Substitutions in an antibody Fv modelled against an SOS-response transcriptional repressor

The target is an SOS-response transcriptional repressor, or possibly one domain of it.

Target sequence: MVYIRTRRRWRKVSVSKKVKALLLEREKKQSDLMEVLGMSSKQSLSNKFSNERWSAEDLVKIAEYCGCKLAFILPNGERITISNADLTDEAET

The binder is an antibody Fv, with heavy (HC) and light (LC) chains each numbered sequentially.

Starting design: VH: EVQLVQSGAEVKKPGESLKISCKGSGYNFTDSEIGWVRQMPGKGLEWMGIIDTLSLYTRYSPSFQGQVTISADKSISTAYLQWSSLKASDTAMYYCARDNDRTLGFGFDIWGQGTMVTVSS VL: DIQMTQSPSTLSASVGDRVTITCRASQSIRNYLAWYQQRPGKAPKLLIYKASNLASGVPSRFSGSGSGTEFTLTISSLQPDDFATYYCQHFDLFSLLSTFGQGTKVEIK

The site on the target is mostly helical, taking in K17, K20, A21, L24, E25, Q30, S31, K42, Q43, L45, S46 and F49, with a loop contributing E27, K28 and K29. Nothing here is measured in a laboratory: every structure is computed, and each effect is judged from the predicted interface.

At the start, HC D31 forms a salt bridge with target K42, and HC E33 and D52 pair with target K20. LC R30 and K50 pair with target E25 and E27. HC L54 lies against target Q30, L45, S46 and F49, while HC F106, LC F91 and LC L93 gather around target L24. Each step is compared with the reference, meaning the best design so far. Binder residues carry HC or LC, and the residues they contact are the target's.

Step 1. With HC D52Q, R59F and T103S, the modelled interface deteriorates. In the reference, HC D52 in CDR-H2 forms a salt bridge with K20, HC R59 sits near that same positive charge, and HC T103 has no stable contact. The variant cannot be placed reliably, so its contacts are unknown. Neutralizing the aspartate may cost more than removing the arginine's repulsion gains, but the effects cannot be separated.

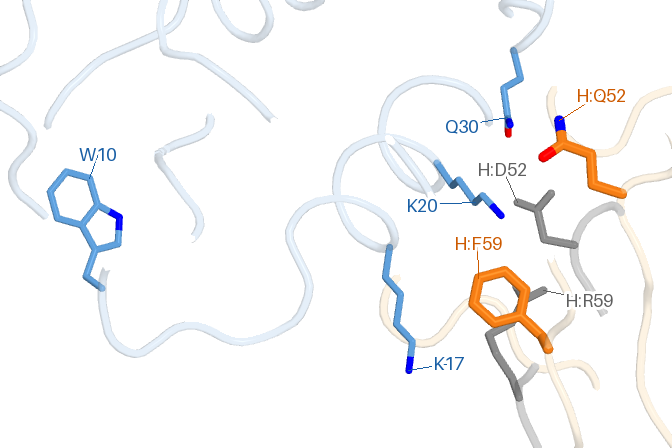
HC D52Q and R59F near target W10, K17, K20 and Q30, with old side chains gray, new ones orange and target residues blue. Here and below, any dashes link polar atoms that lie close in one sampled model; the discussion ignores those that don't recur across predictions.

Step 2. HC D101N and R102K, both in CDR-H3, come out behind in the prediction. HC D101 only grazes K29, and HC R102 has no lasting partner. The variant gives up a negative charge near a lysine and has no dependable binding geometry, though such faint contacts explain little.

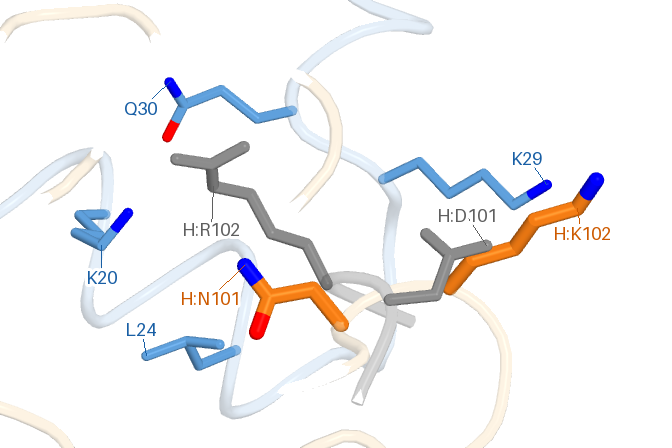
HC R102K and D101N, superimposed on the reference, with target K20, L24, K29 and Q30.

Step 3. A design carrying HC Y57L, HC R59K and LC K50R is predicted to bind more weakly. HC Y57 brushes R8, HC R59 lies near K20, and LC K50 pairs with E27. Both charged positions stay positive, yet the model finds no convincing arrangement. Side-chain shape may matter, at any of these positions.

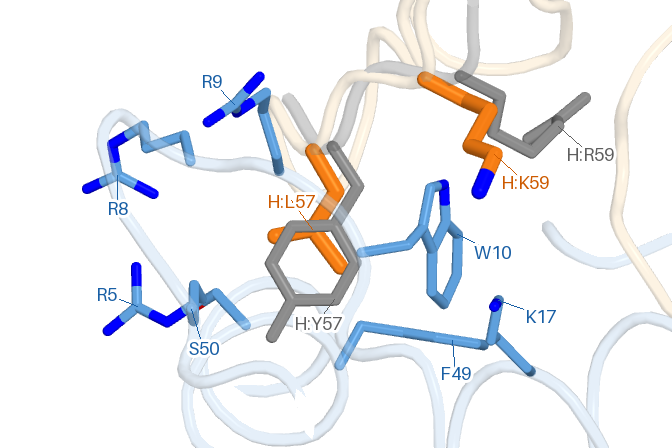
HC Y57L and R59K with nearby target residues, including R8, K17 and F49.

Step 4. LC F94Y lowers the predicted affinity. This CDR-L3 phenylalanine has no consistent contact with the target, and adding a hydroxyl leaves the binder's placement uncertain. The contacts offer no explanation.

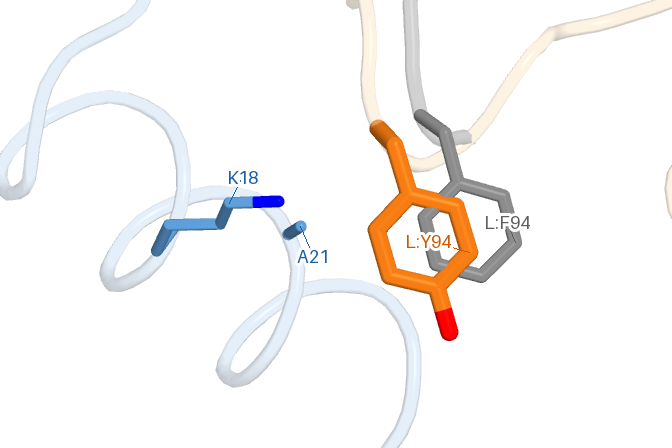
LC F94Y beside target K18 and A21.

Step 5. After HC S55N, HC G105E and LC Y32F, the modelled interface deteriorates. HC S55 rests on F49, HC G105 skims L24, and LC Y32 hydrogen-bonds to E25. No trustworthy complex emerges. Phenylalanine lacks the hydroxyl for that hydrogen bond, and glutamate could bring charge close to a hydrophobic leucine, so there are several plausible causes.

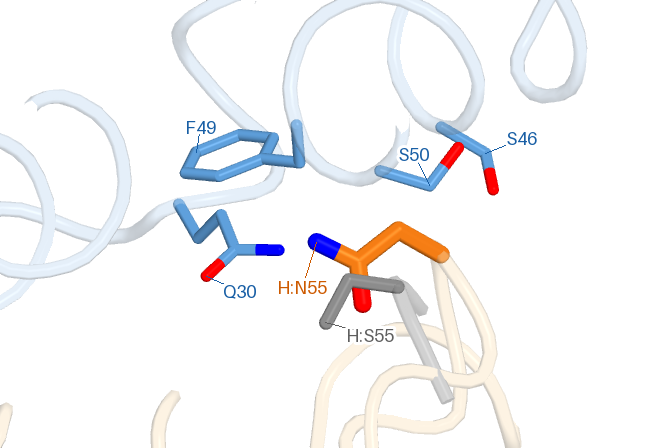
HC S55N among target Q30, S46, F49 and S50.

Step 6. LC K50R, now alone, comes out behind in the prediction. The CDR-L2 lysine forms a salt bridge with E27, whereas the arginine variant has no settled position on the target. Since the charge is conserved, the likely inference is that lysine's smaller tip suits this spot better than a broad guanidinium group.

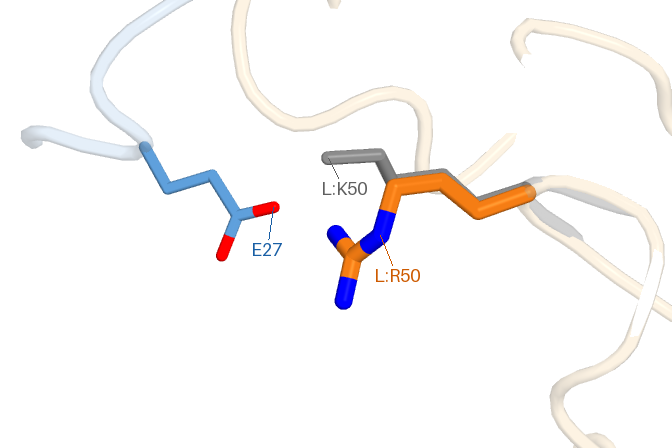
LC K50R, superimposed on the reference, with target E27.

Step 7. Combining HC T58P, HC G105T and LC F91Y decreases the predicted affinity. HC T58 makes no regular contact, HC G105 is at the edge of L24, and LC F91 packs against that leucine. The variant's docking is unresolved. A hydroxyl may be unwelcome at this hydrophobic contact, or adding proline and removing glycine may distort the loops.

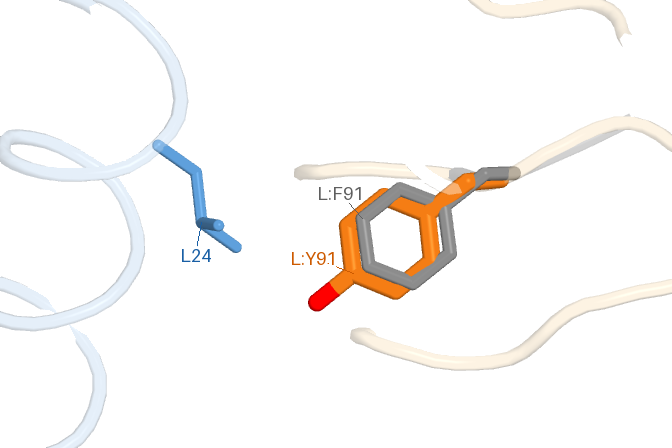
LC F91Y, superimposed on the reference, with target L24.

Step 8. With HC L54I, the design is predicted to bind more weakly. The CDR-H2 leucine nestles against Q30, L45, S46 and F49, and its backbone hydrogen-bonds to S46. Isoleucine is similarly hydrophobic but yields no reliable complex. It branches closer to the backbone, which suggests that this position depends on shape.

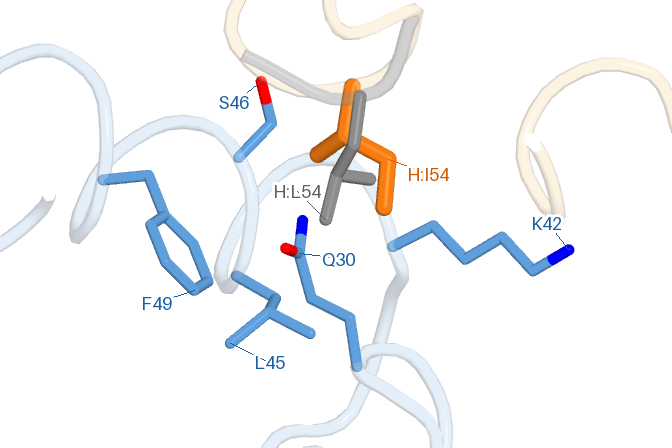
HC L54I, superimposed on the reference, with target Q30, K42, L45, S46 and F49.

Step 9. HC N28D improves the modelled interface. The CDR-H1 asparagine only brushes K42, but the aspartate forms a salt bridge with it, adding charge with almost no change in size. That pairing probably accounts for the gain. Elsewhere, LC K50 now packs against E27, and LC L93 slips off L24. This design becomes the reference.

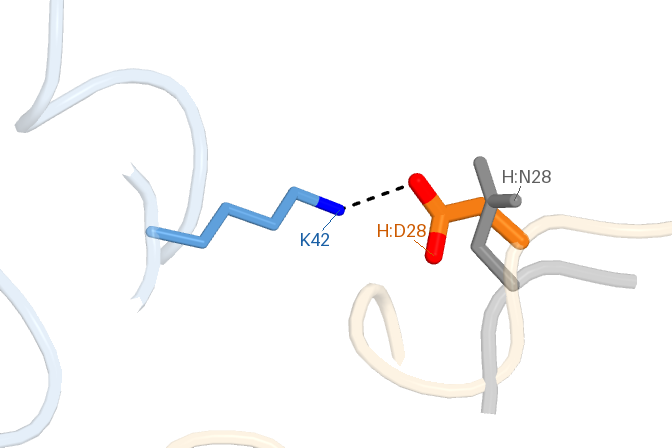
HC N28D beside target K42.

Step 10. HC D31H, Y57L and D101L together come out far behind in the prediction. In the reference, HC D31 pairs with K42 and hydrogen-bonds to S31, while HC Y57 and D101 just reach K17 and K29, respectively. The model cannot place the variant with any assurance. Losing acidic groups against this lysine-rich surface is a plausible cause, though no substitution is isolated.

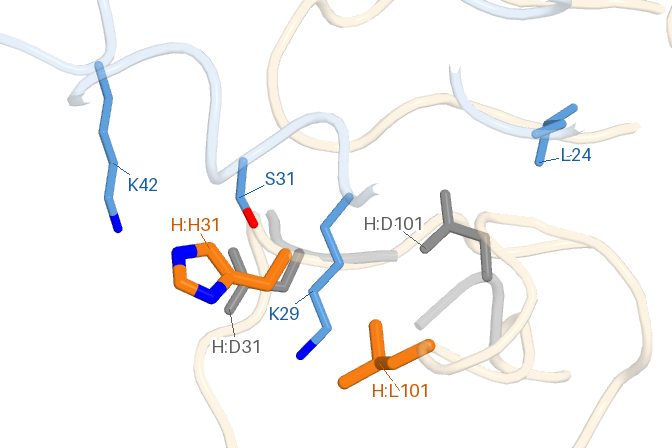
HC D31H and D101L with target L24, K29, S31 and K42.

Step 11. With HC S55T and L56H, predicted affinity increases. HC S55 touches F49, and the threonine packs against both S46 and F49, perhaps helped by its extra methyl group. Neither leucine nor histidine at HC 56 holds a steady contact. HC Y57 also settles against K20 and LC L93 returns to L24, while HC L54 loses Q30 and L45. The credit belongs to the pair, and both enter the reference.

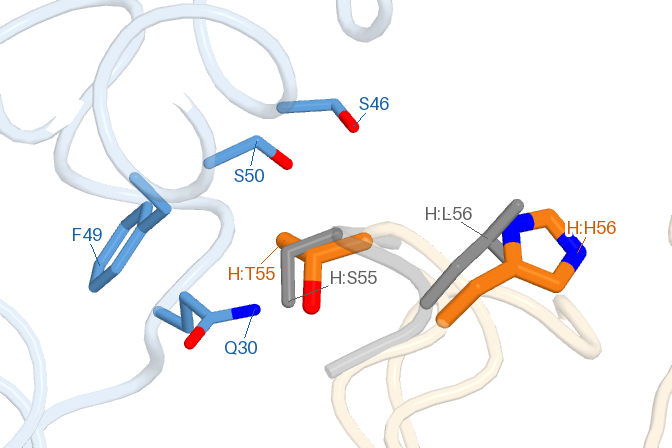
HC S55T and L56H near target Q30, S46, F49 and S50.

Step 12. HC D31H, HC T55S and LC L96F make the modelled interface deteriorate sharply. HC D31 engages K42 and S31, HC T55 covers S46 and F49, and LC L96 in CDR-L3 leans on K20. No credible arrangement replaces these contacts. The substitutions remove a negative charge, trim a packing side chain and add bulk beside K20, and any of them could contribute.

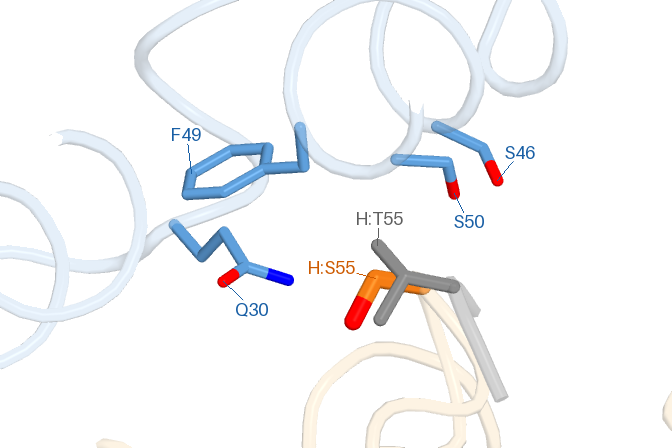
HC T55S, superimposed on the reference, with target Q30, S46, F49 and S50.

Step 13. The design with HC D52P, LC R30S and LC L93V is predicted to bind much more weakly. HC D52 pairs with K20 and hydrogen-bonds to Q30, LC R30 pairs with E25, and LC L93 spans A21, L24 and E25. The variant's orientation is left in doubt. Proline and serine cannot form those salt bridges and valine has less reach, so the losses may add up.

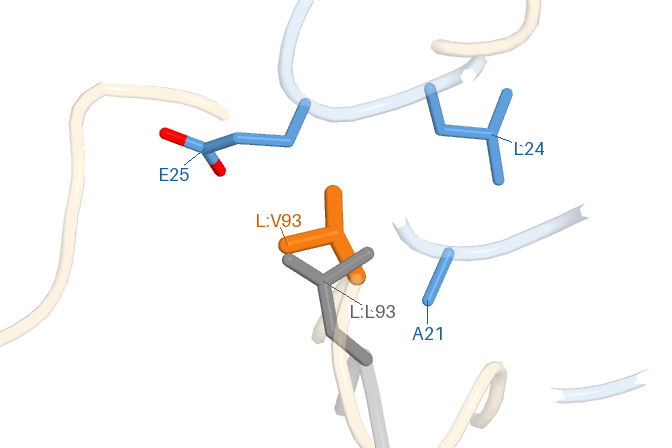
LC L93V against target A21, L24 and E25.

Step 14. LC R30N and S95T come out behind in the prediction. LC R30 in CDR-L1 forms a salt bridge with E25, and LC S95 grazes K17. Here the variant can be placed, but neither new residue keeps a stable contact. The missing salt bridge is the likelier cause, as asparagine is both shorter and uncharged.

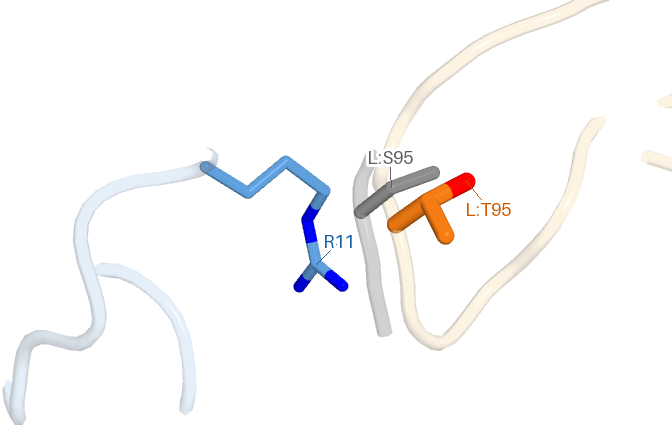
LC S95T with target R11.

Step 15. With HC L54N and LC L96F, predicted affinity decreases steeply. HC L54 now packs against K42 and S46, keeping its backbone hydrogen bond, and LC L96 rests on K20. The model settles on no clear binding mode. Asparagine is close to leucine in size but polar, so it may pack poorly, although the bulkier phenylalanine could also be responsible.

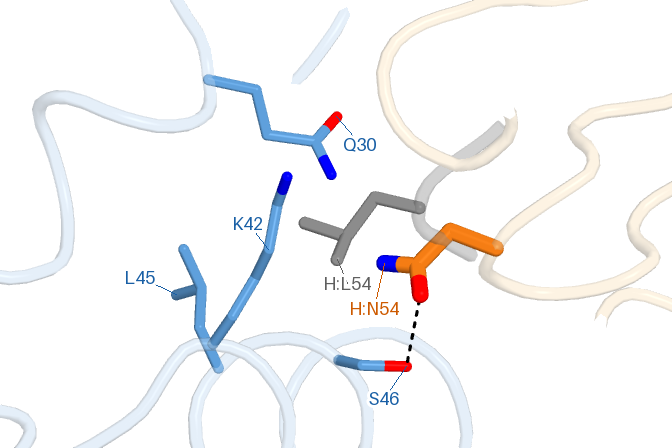
HC L54N among target Q30, K42, L45 and S46.

Step 16. HC D52R with LC R30N puts the design far behind in the prediction. The reference has HC D52 bonded to K20 and Q30, and LC R30 paired with E25, while the variant cannot be positioned dependably. The drop exceeds that of step 14, which also includes LC R30N, suggesting an added cost from placing a positive charge opposite K20.

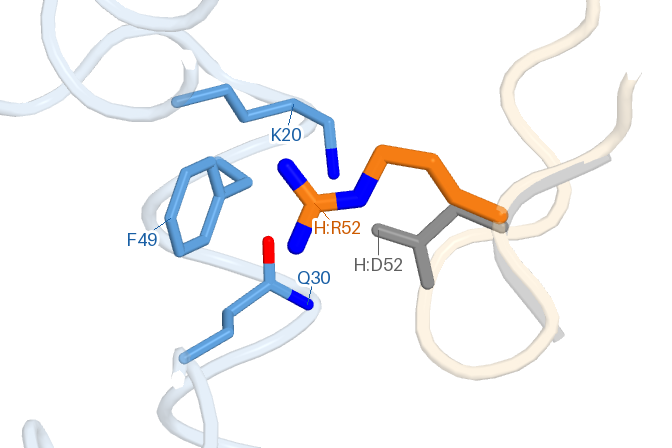
HC D52R, superimposed on the reference, with target K20, Q30 and F49.

Step 17. HC D101L by itself makes the modelled interface deteriorate greatly. The aspartate has no persistent target contact in this reference, yet the leucine variant lacks a well-defined place on the target. The contacts do not explain this, and an indirect effect on the shape or charge of CDR-H3 is only a possibility.

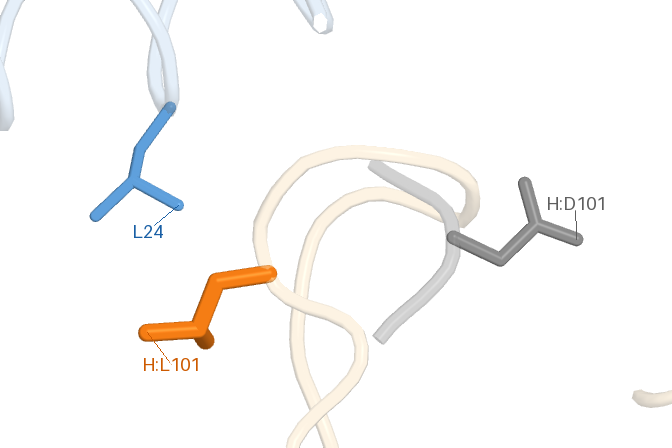
HC D101L, superimposed on the reference, with target L24.

Step 18. With HC D101L, R102E and G105I, the design is predicted to bind much more tightly. In the reference, HC R102 lies against L24, K28 and K29, with its positive charge near K20. The glutamate instead forms a salt bridge with K29 and a hydrogen bond to S31. HC L101, replacing an aspartate with no steady partner, lightly touches K20, L24, K29 and Q30, while HC 105 has no firm contact before or after. HC L104 now packs along E27, K28 and K29. Lost are the hydrogen bonds from HC D31 to S31 and from LC Y32 to E25, along with the packing of HC T55 on S46. The charge reversal is an appealing explanation, but it is not isolated. Step 17 shows that the effect of HC D101L depends on its neighbors, perhaps because the loop needs an acidic residue, which HC E102 restores. All three substitutions are kept.

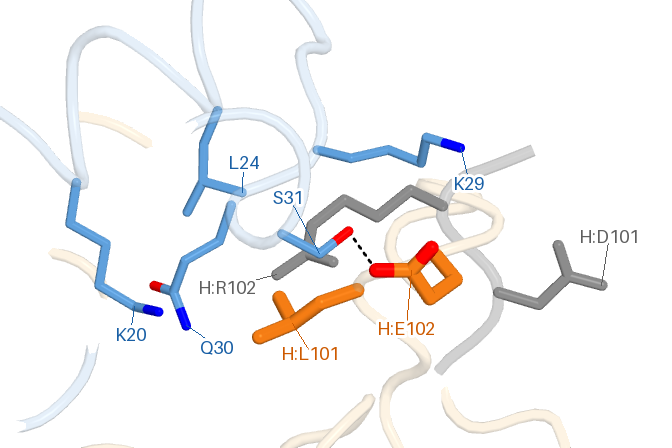
HC R102E and D101L, with the two designs superimposed, near target K20, L24, K29, Q30 and S31.

The best design overall is that of step 18, carrying HC N28D, S55T, L56H, D101L, R102E and G105I with an unchanged LC. It comes out far ahead of the start in the prediction, although confidence in its modelled interface is only moderate.

Final design: VH: EVQLVQSGAEVKKPGESLKISCKGSGYDFTDSEIGWVRQMPGKGLEWMGIIDTLTHYTRYSPSFQGQVTISADKSISTAYLQWSSLKASDTAMYYCARDNLETLIFGFDIWGQGTMVTVSS VL: DIQMTQSPSTLSASVGDRVTITCRASQSIRNYLAWYQQRPGKAPKLLIYKASNLASGVPSRFSGSGSGTEFTLTISSLQPDDFATYYCQHFDLFSLLSTFGQGTKVEIK

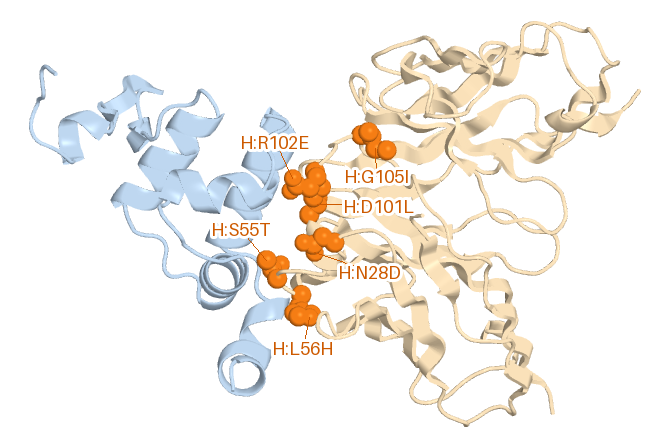
The whole final complex, with the target pale blue, the binder pale orange and side chains that differ from the start as orange spheres.

Against this target, the predictions favor acidic HC residues facing the lysines: HC D28 and D31 at K42, HC E33 and D52 at K20, and HC E102 at K29. The target's glutamates call for the opposite charge, with LC R30 at E25 and LC K50 at E27, where lysine is preferred to arginine.

Around these pairs, the predictions favor well-fitted packing. HC L54 lies against K42, L45 and S46, with HC T55 on F49 and HC Y57 along K17 and K20. HC L104 covers the target's loop, HC F106 and LC L93 meet L24, and LC L96 rests on K20 and A21.

The predictions argue against removing the salt-bridging charges or making HC 52 positive, though that evidence comes from combined substitutions. They also disfavor isoleucine at HC 54, tyrosine at LC 94, and leucine at HC 101 without the accompanying CDR-H3 changes.